# Substitutions in a minibinder against a bacteriocin

The target is a bacteriocin from the Terrabacteria group.

Target sequence: MAELLGEAAPAFTTYWASVGRKVRYPAGGGTWEYGFWDAKARSYFTVNRCHTSTVTVNDRTQRSINTRGGQKSIAELWATNLPGTKDSYYYNFC

Starting binder sequence: SDDDDDDDLADFLSQLKPHLKELIKSRGSAEAARALKLVEEAEDSGDRTTKSNAAFYASQILQQLFSS

Every structure here is predicted, and every outcome comes from comparing computed interfaces rather than from measurement.

## Trial 1: His19Ile

We begin in the binder's first helix, where His19 rests against the target's Leu82. If the binder takes on His19Ile, its engagement with the target is predicted to be preserved.

Isoleucine only grazes Leu82, while binder Ser59 picks up contact with target Ala39. A more hydrophobic side chain seems to offer no advantage here. The starting design remains our incumbent, the best design so far and the one on which the next trial is built.

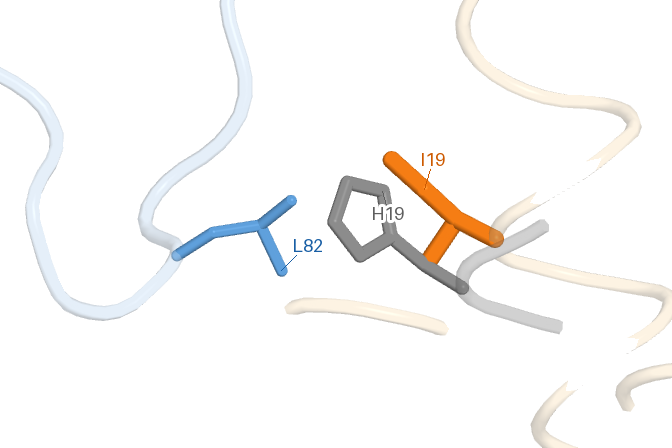
His19Ile beside target Leu82, with the old side chain in gray, the new one in orange and the target residue in blue. Only one of the repeated predictions is pictured each time, with dashes for its possible hydrogen bonds; some don't hold up in repeat predictions, and the text doesn't count them.

## Trial 2: Phe66Leu

Now we cross to helix 3, where binder Phe66 lies against the target's Leu82 and Pro83. The Phe66Leu variant shows essentially unchanged binding in the prediction.

Leucine keeps just a light touch on Leu82, and binder Ser59 loses its hydrogen bond to the backbone of target Ala79. A smaller hydrophobic residue apparently suffices, but we keep the incumbent.

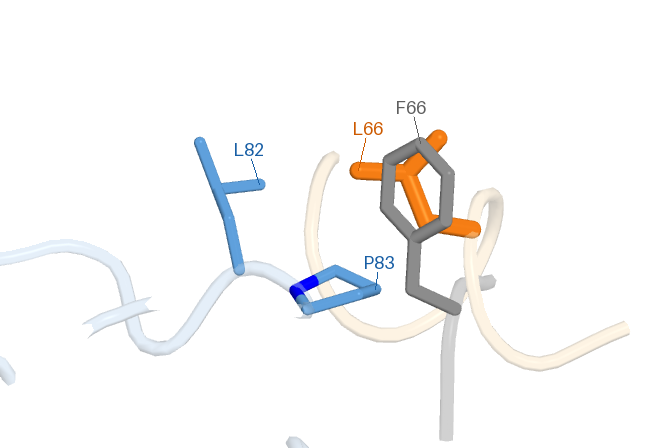
Phe66Leu with target Leu82 and Pro83.

## Trial 3: Ser67Tyr

Next door, binder Ser67 has no lasting contact with the target. Versus the incumbent, the Ser67Tyr variant is predicted to be about as good a binder.

The tyrosine brushes target Asn81, and the bond from binder Ser59 to target Ala79 again disappears. The ring probably buries too little surface to matter, and we leave it behind.

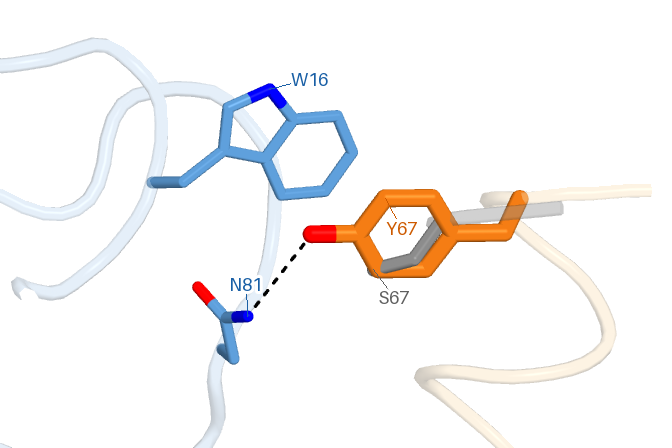
Ser67Tyr with target Trp16 and Asn81.

## Trial 4: Gln63Met

Binder Gln63, also in helix 3, leans on the target's Asn81. With Gln63Met, predicted affinity is effectively unaltered.

Methionine holds on to Asn81 and also reaches target Phe36, a natural partner for a flexible, nonpolar chain. Notice that an added contact need not make a better design. Glutamine stays.

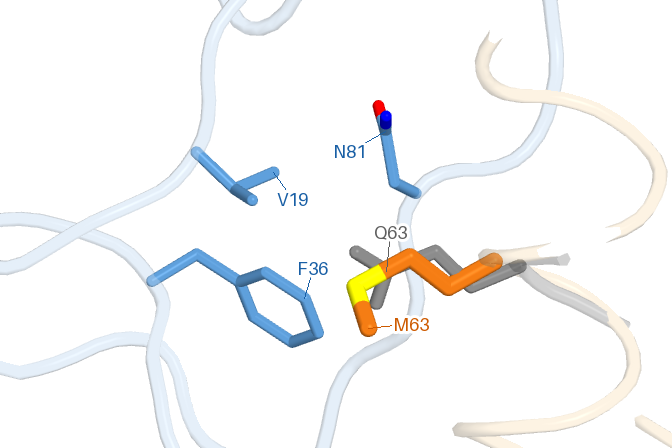
Gln63Met with target Val19, Phe36 and Asn81.

## Trial 5: Leu9Glu/Ser52Asn

Binder Leu9 in helix 1 and Ser52 in helix 3 both sit against Trp78, on a strand of the target. The Leu9Glu/Ser52Asn variant's affinity is estimated to be lower than the incumbent's, so we drop it.

The variant cannot be placed reliably on the target, which leaves no new contacts to read. Putting a charge where leucine meets the indole ring is a plausible cause, but we cannot separate the two substitutions.

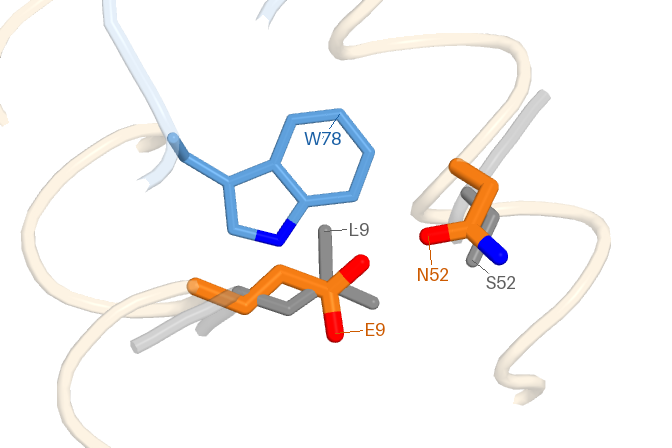
Leu9Glu/Ser52Asn with target Trp78.

## Trial 6: Asp3Val

Near the start of helix 1, binder Asp3 has no settled partner on the target. In the prediction, Asp3Val appears inconsequential for binding.

Valine skims the target's Thr61 and Gln62, probably too lightly for its hydrophobic surface to count. The incumbent stands.

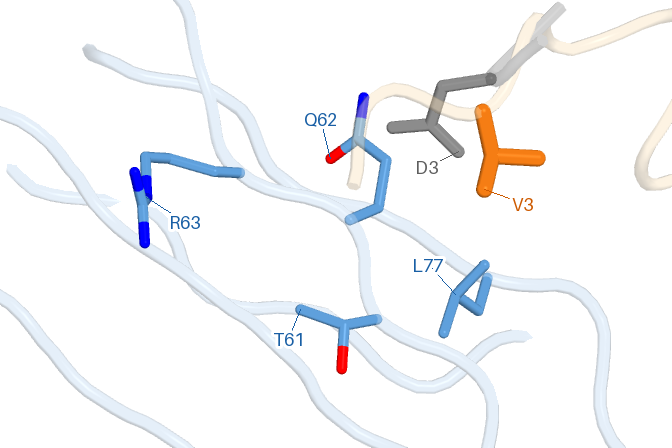
Asp3Val with target Thr61, Gln62, Arg63 and Leu77.

## Trial 7: Phe56Ile

Back in helix 3, binder Phe56 presses against Asp38 in a target loop. If the binder takes on Phe56Ile, its engagement with the target is expected to be enhanced, and this variant becomes the incumbent.

Isoleucine still meets Asp38. Meanwhile, binder Asp8 loses its salt bridge to target Arg60 and its hydrogen bond to the backbone of target Trp78, and binder Ser52 eases away from that tryptophan. These losses do not explain the gain. Perhaps a compact aliphatic group suits the neighboring carboxylate better than an electron-rich ring does.

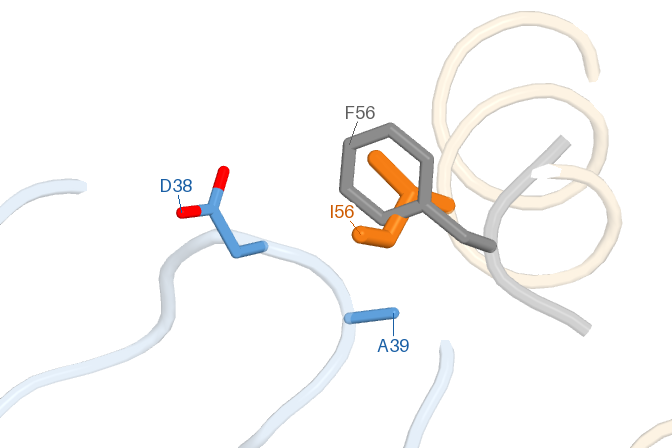
Phe56Ile with target Asp38 and Ala39.

## Trial 8: Asp5Leu

Binder Asp5, in helix 1, forms a salt bridge with target Lys40 in the starting design, but in the incumbent it hydrogen-bonds to target Trp78. The Asp5Leu variant shows poorer predicted binding.

Leucine finds no stable contact with the target. Its side chain cannot accept a hydrogen bond, so it likely gives up a polar interaction and gets nothing back. We keep aspartate.

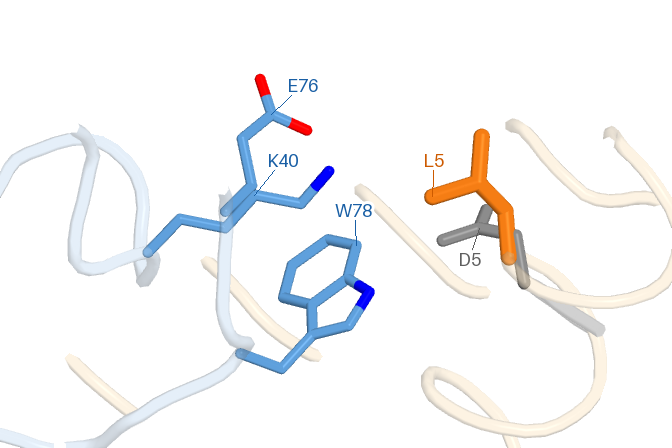
Asp5Leu with target Lys40, Glu76 and Trp78.

## Trial 9: Asp8Asn/Phe12Tyr

Further along helix 1, binder Asp8 now only grazes target Trp78, while binder Phe12 nestles against the target's Ala39, Trp78 and Ala79. Versus the incumbent, Asp8Asn/Phe12Tyr is predicted to be the weaker binder, and we set it aside.

Asn8 lightly touches target Leu77 and Trp78. Tyr12 keeps the ring's contacts and adds hydrogen bonds to target Thr80 and the Ala79 backbone. Those bonds may not repay the cost of stripping water from the hydroxyl, or the lost charge at binder position 8 may matter. The pair cannot tell us which.

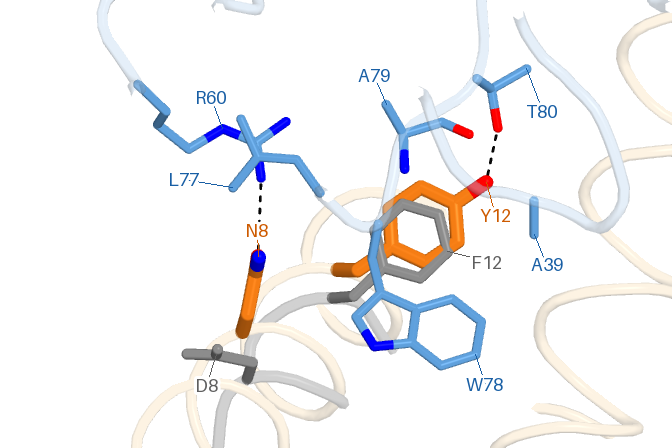
Asp8Asn/Phe12Tyr with target Ala39, Arg60, Leu77, Trp78, Ala79 and Thr80.

## Trial 10: Asp5Pro/Ser59Tyr

Here both old residues make hydrogen bonds: binder Asp5 to target Trp78, and binder Ser59, in helix 3, to target Thr80. With Asp5Pro/Ser59Tyr, predicted affinity is severely compromised, and the incumbent stays.

No trustworthy arrangement of the complex emerges. Proline could disturb helix 1 as well as removing a polar side chain, and tyrosine could be too bulky for the space around serine. Either or both may be responsible.

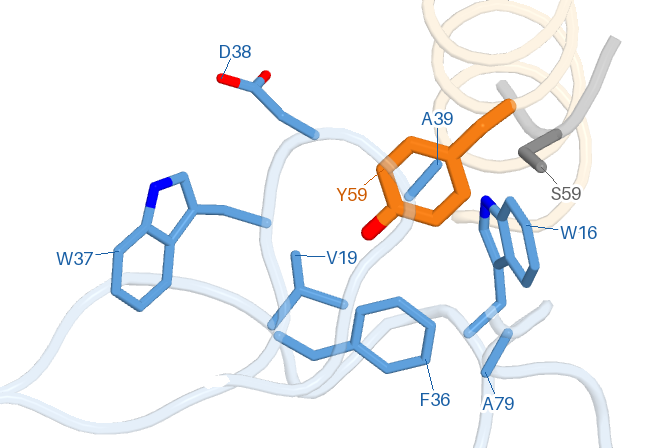
Ser59Tyr with target Trp16, Val19, Phe36, Trp37, Asp38, Ala39 and Ala79.

## Trial 11: Asp8Ile/Leu9Ile

We return to target Trp78, which binder Asp8 brushes and binder Leu9 contacts more fully. The Asp8Ile/Leu9Ile variant's affinity is estimated to fall below the incumbent's, so neither substitution is kept.

Each isoleucine touches Trp78 much as its predecessor does, but binder Asp5 loses its hydrogen bond to that residue. Adjacent beta-branched side chains may shift the helix a little. As in trial 9, the charge of Asp8 is also gone, though neither trial isolates that effect.

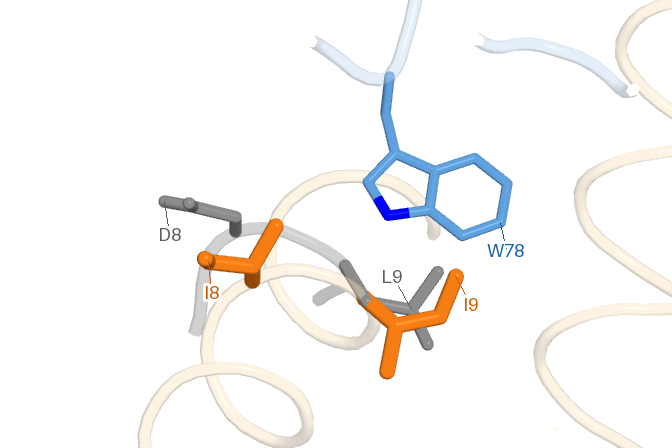
Asp8Ile/Leu9Ile with target Trp78.

## Trial 12: Gln60Lys/Phe66Tyr

In helix 3, binder Gln60 makes no consistent target contact, while binder Phe66 covers the target's Leu82 and Pro83. In the prediction, Gln60Lys/Phe66Tyr appears beneficial to binding, and both substitutions enter the incumbent.

Lys60 still has no regular partner, and Tyr66 covers the same residues, so the contacts leave the gain unexplained. Lysine might improve the charge balance of this acidic binder, or the hydroxyl might suit a partly exposed ring. The credit belongs to the pair.

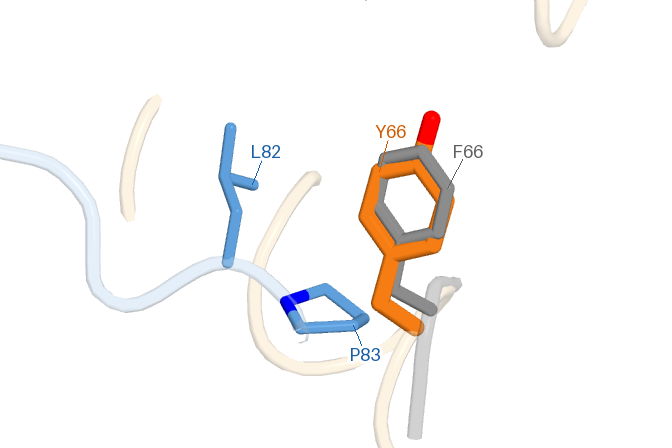
Phe66Tyr with target Leu82 and Pro83.

## Trial 13: Gln64Ile

Binder Gln64 is another helix 3 residue without a stable target contact. If the binder takes on Gln64Ile, its modelled engagement with the target is preserved.

Isoleucine does not engage the target either, which is presumably why the change in chemistry matters so little. We retain glutamine.

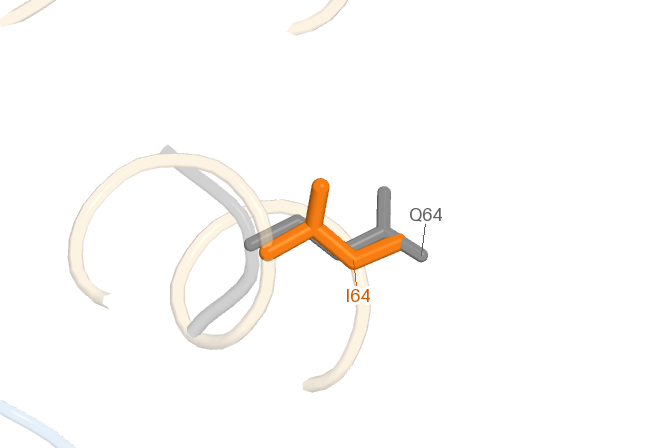
Gln64Ile, with no target residue near enough to be drawn.

## Trial 14: Tyr66Asp

Consider binder Tyr66, its ring lying over target Leu82 and Pro83. The Tyr66Asp variant shows poorer computed binding, so tyrosine stays.

Aspartate keeps Pro83 but loses Leu82. Recall that leucine at this position also gives up contact, yet is tolerated. The likelier problem, then, is a short, charged side chain beside a nonpolar patch.

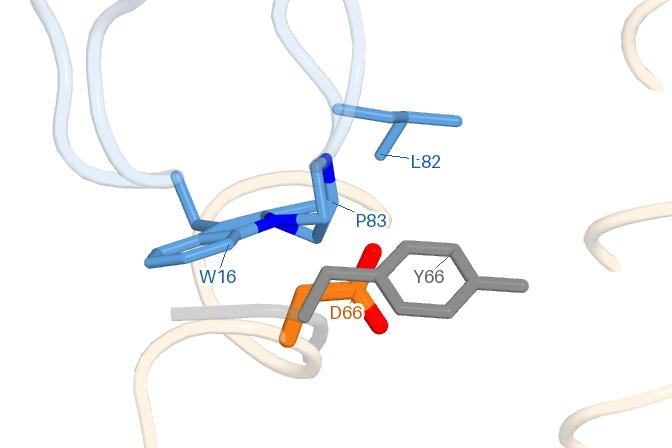
Tyr66Asp with target Trp16, Leu82 and Pro83.

## Trial 15: Ser59Val

In the current incumbent, binder Ser59 rests on target Ala39. Versus that incumbent, Ser59Val is predicted to be by far the stronger binder, and we carry it forward.

Valine fits against the target's Phe36, Ala39 and Thr80, and binder Gln63 gains a hydrogen bond to the Thr80 backbone. Binder Phe12 gives up its contact with Ala39, and binder Leu62 loosens against Thr80. Because this substitution comes alone, we can credit it. Valine probably fills a small, largely nonpolar hollow that serine leaves partly empty. Limited room would also fit the tyrosine result in trial 10, although that variant carries a second change.

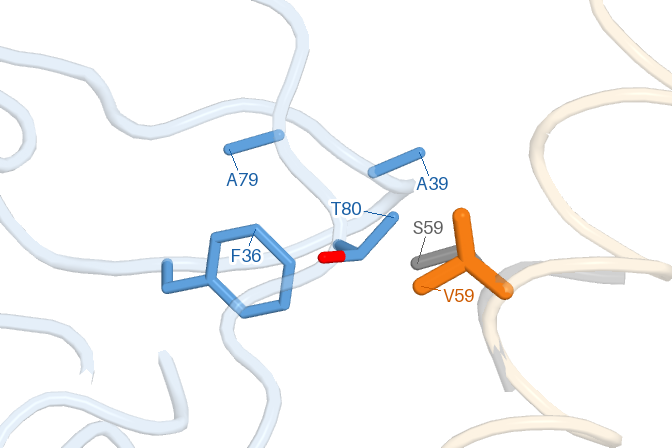
Ser59Val with target Phe36, Ala39, Ala79 and Thr80.

## Trial 16: Leu62Asn

One turn along helix 3, binder Leu62 now makes only glancing contact with target Thr80 and Leu82. With Leu62Asn, predicted affinity is heavily compromised, and we keep leucine.

Asparagine skims the target's Thr80, Asn81 and Leu82, and binder Gln63 loses its hydrogen bond to the Thr80 backbone. Leucine may shelter that bond from water or help hold the binder's helices in place. Light contact, it seems, does not make a residue dispensable.

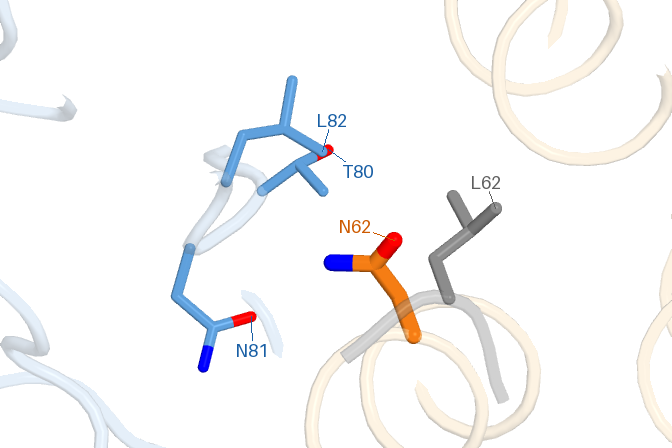
Leu62Asn with target Thr80, Asn81 and Leu82.

## Trial 17: His19Lys/Ser52Glu

Binder His19 in helix 1 lies against target Leu82, and binder Ser52 in helix 3 just reaches target Trp78. The His19Lys/Ser52Glu variant's affinity is estimated to be close to that of the incumbent, which stays.

Lys19 now lies against target Thr80 instead, and Glu52 makes fuller contact with Trp78. Both side chains may offer their methylene groups while leaving their charges in water, though opposing effects could also cancel.

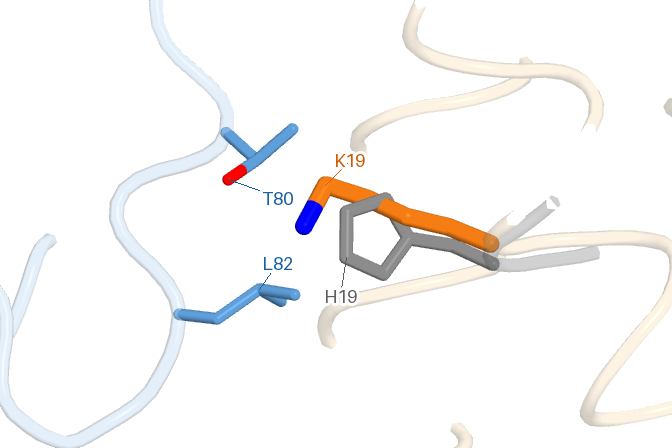
His19Lys with target Thr80 and Leu82.

## Trial 18: Ala30Lys

We turn to helix 2, where binder Ala30 has no persistent contact with the target. Ala30Lys appears inconsequential for predicted binding.

Lysine finds no partner either, probably because this position lies away from the interface. The incumbent is unchanged.

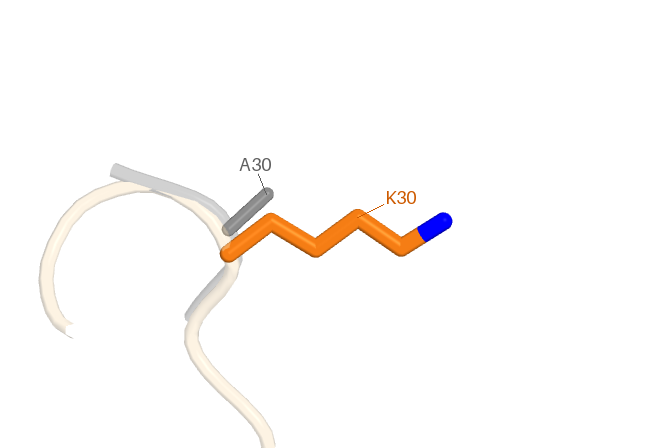
Ala30Lys, with no target residue close enough to be shown.

## Trial 19: Phe12Trp

Binder Phe12, in helix 1, now sits against the target's Trp78, Ala79 and Thr80. If the binder takes on Phe12Trp, its engagement with the target is predicted to be greatly impaired, so phenylalanine stays.

Tryptophan touches the same residues, but binder Ala55 loses its contact with target Trp78. The larger ring may act as a wedge, keeping its own partners while pushing a neighbor out of place.

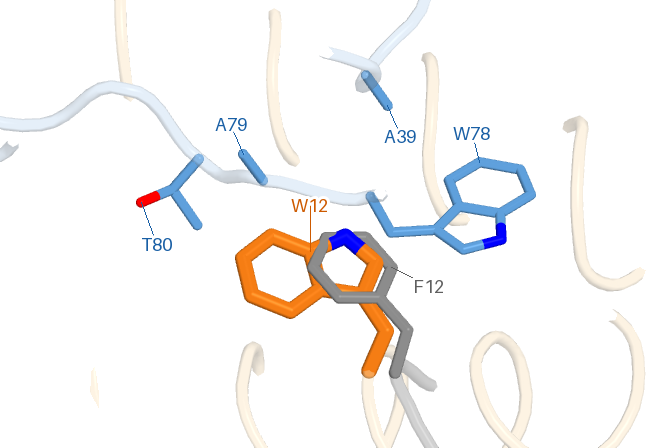
Phe12Trp with target Ala39, Trp78, Ala79 and Thr80.

## The resulting design: Phe56Ile/Ser59Val/Gln60Lys/Phe66Tyr

The best design overall is the incumbent from trial 15. It is predicted to bind far better than the starting design, and its interface is modelled with confidence.

Final binder sequence: SDDDDDDDLADFLSQLKPHLKELIKSRGSAEAARALKLVEEAEDSGDRTTKSNAAIYAVKILQQLYSS

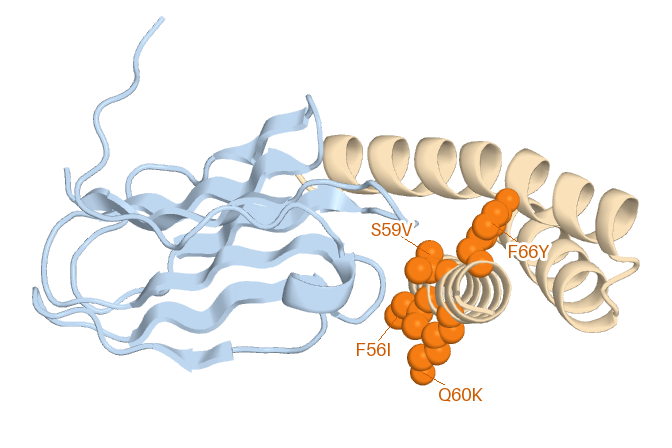
The whole final complex, with the target in pale blue, the binder in pale orange and the side chains of Phe56Ile/Ser59Val/Gln60Lys/Phe66Tyr as orange spheres.

## What this target wants from a binder

The predictions favor closely fitted, mostly nonpolar side chains on helices 1 and 3, facing the target from Trp78 to Pro83 and around Phe36, Asp38 and Ala39. The clearest gain comes from valine at binder position 59, against target Phe36, Ala39 and Thr80. At binder position 56, isoleucine is preferred to phenylalanine beside target Asp38.

Binder Leu9, Phe12 and Ala55 gather around target Trp78, and aspartate is favored over leucine at nearby binder position 5. Binder Gln63 hydrogen-bonds to the backbone of target Thr80, apparently with support from binder Leu62. Target Leu82 and Pro83 suit an aromatic or hydrophobic residue at binder position 66, with tyrosine favored in combination with Lys60. Binder His19 on target Leu82 and binder Ser67 on target Trp16 complete the interface, and both positions tolerate the replacements tried.

The predictions argue against enlarging binder Phe12 to tryptophan, putting polar asparagine at position 62 or placing a negative charge at 66. Paired substitutions also suggest caution with a charge at binder position 9, bulk at 59, tyrosine at 12, proline at 5 and the loss of Asp8. Overall, they favor a side chain that matches the size and polarity of its site over one that simply adds contacts.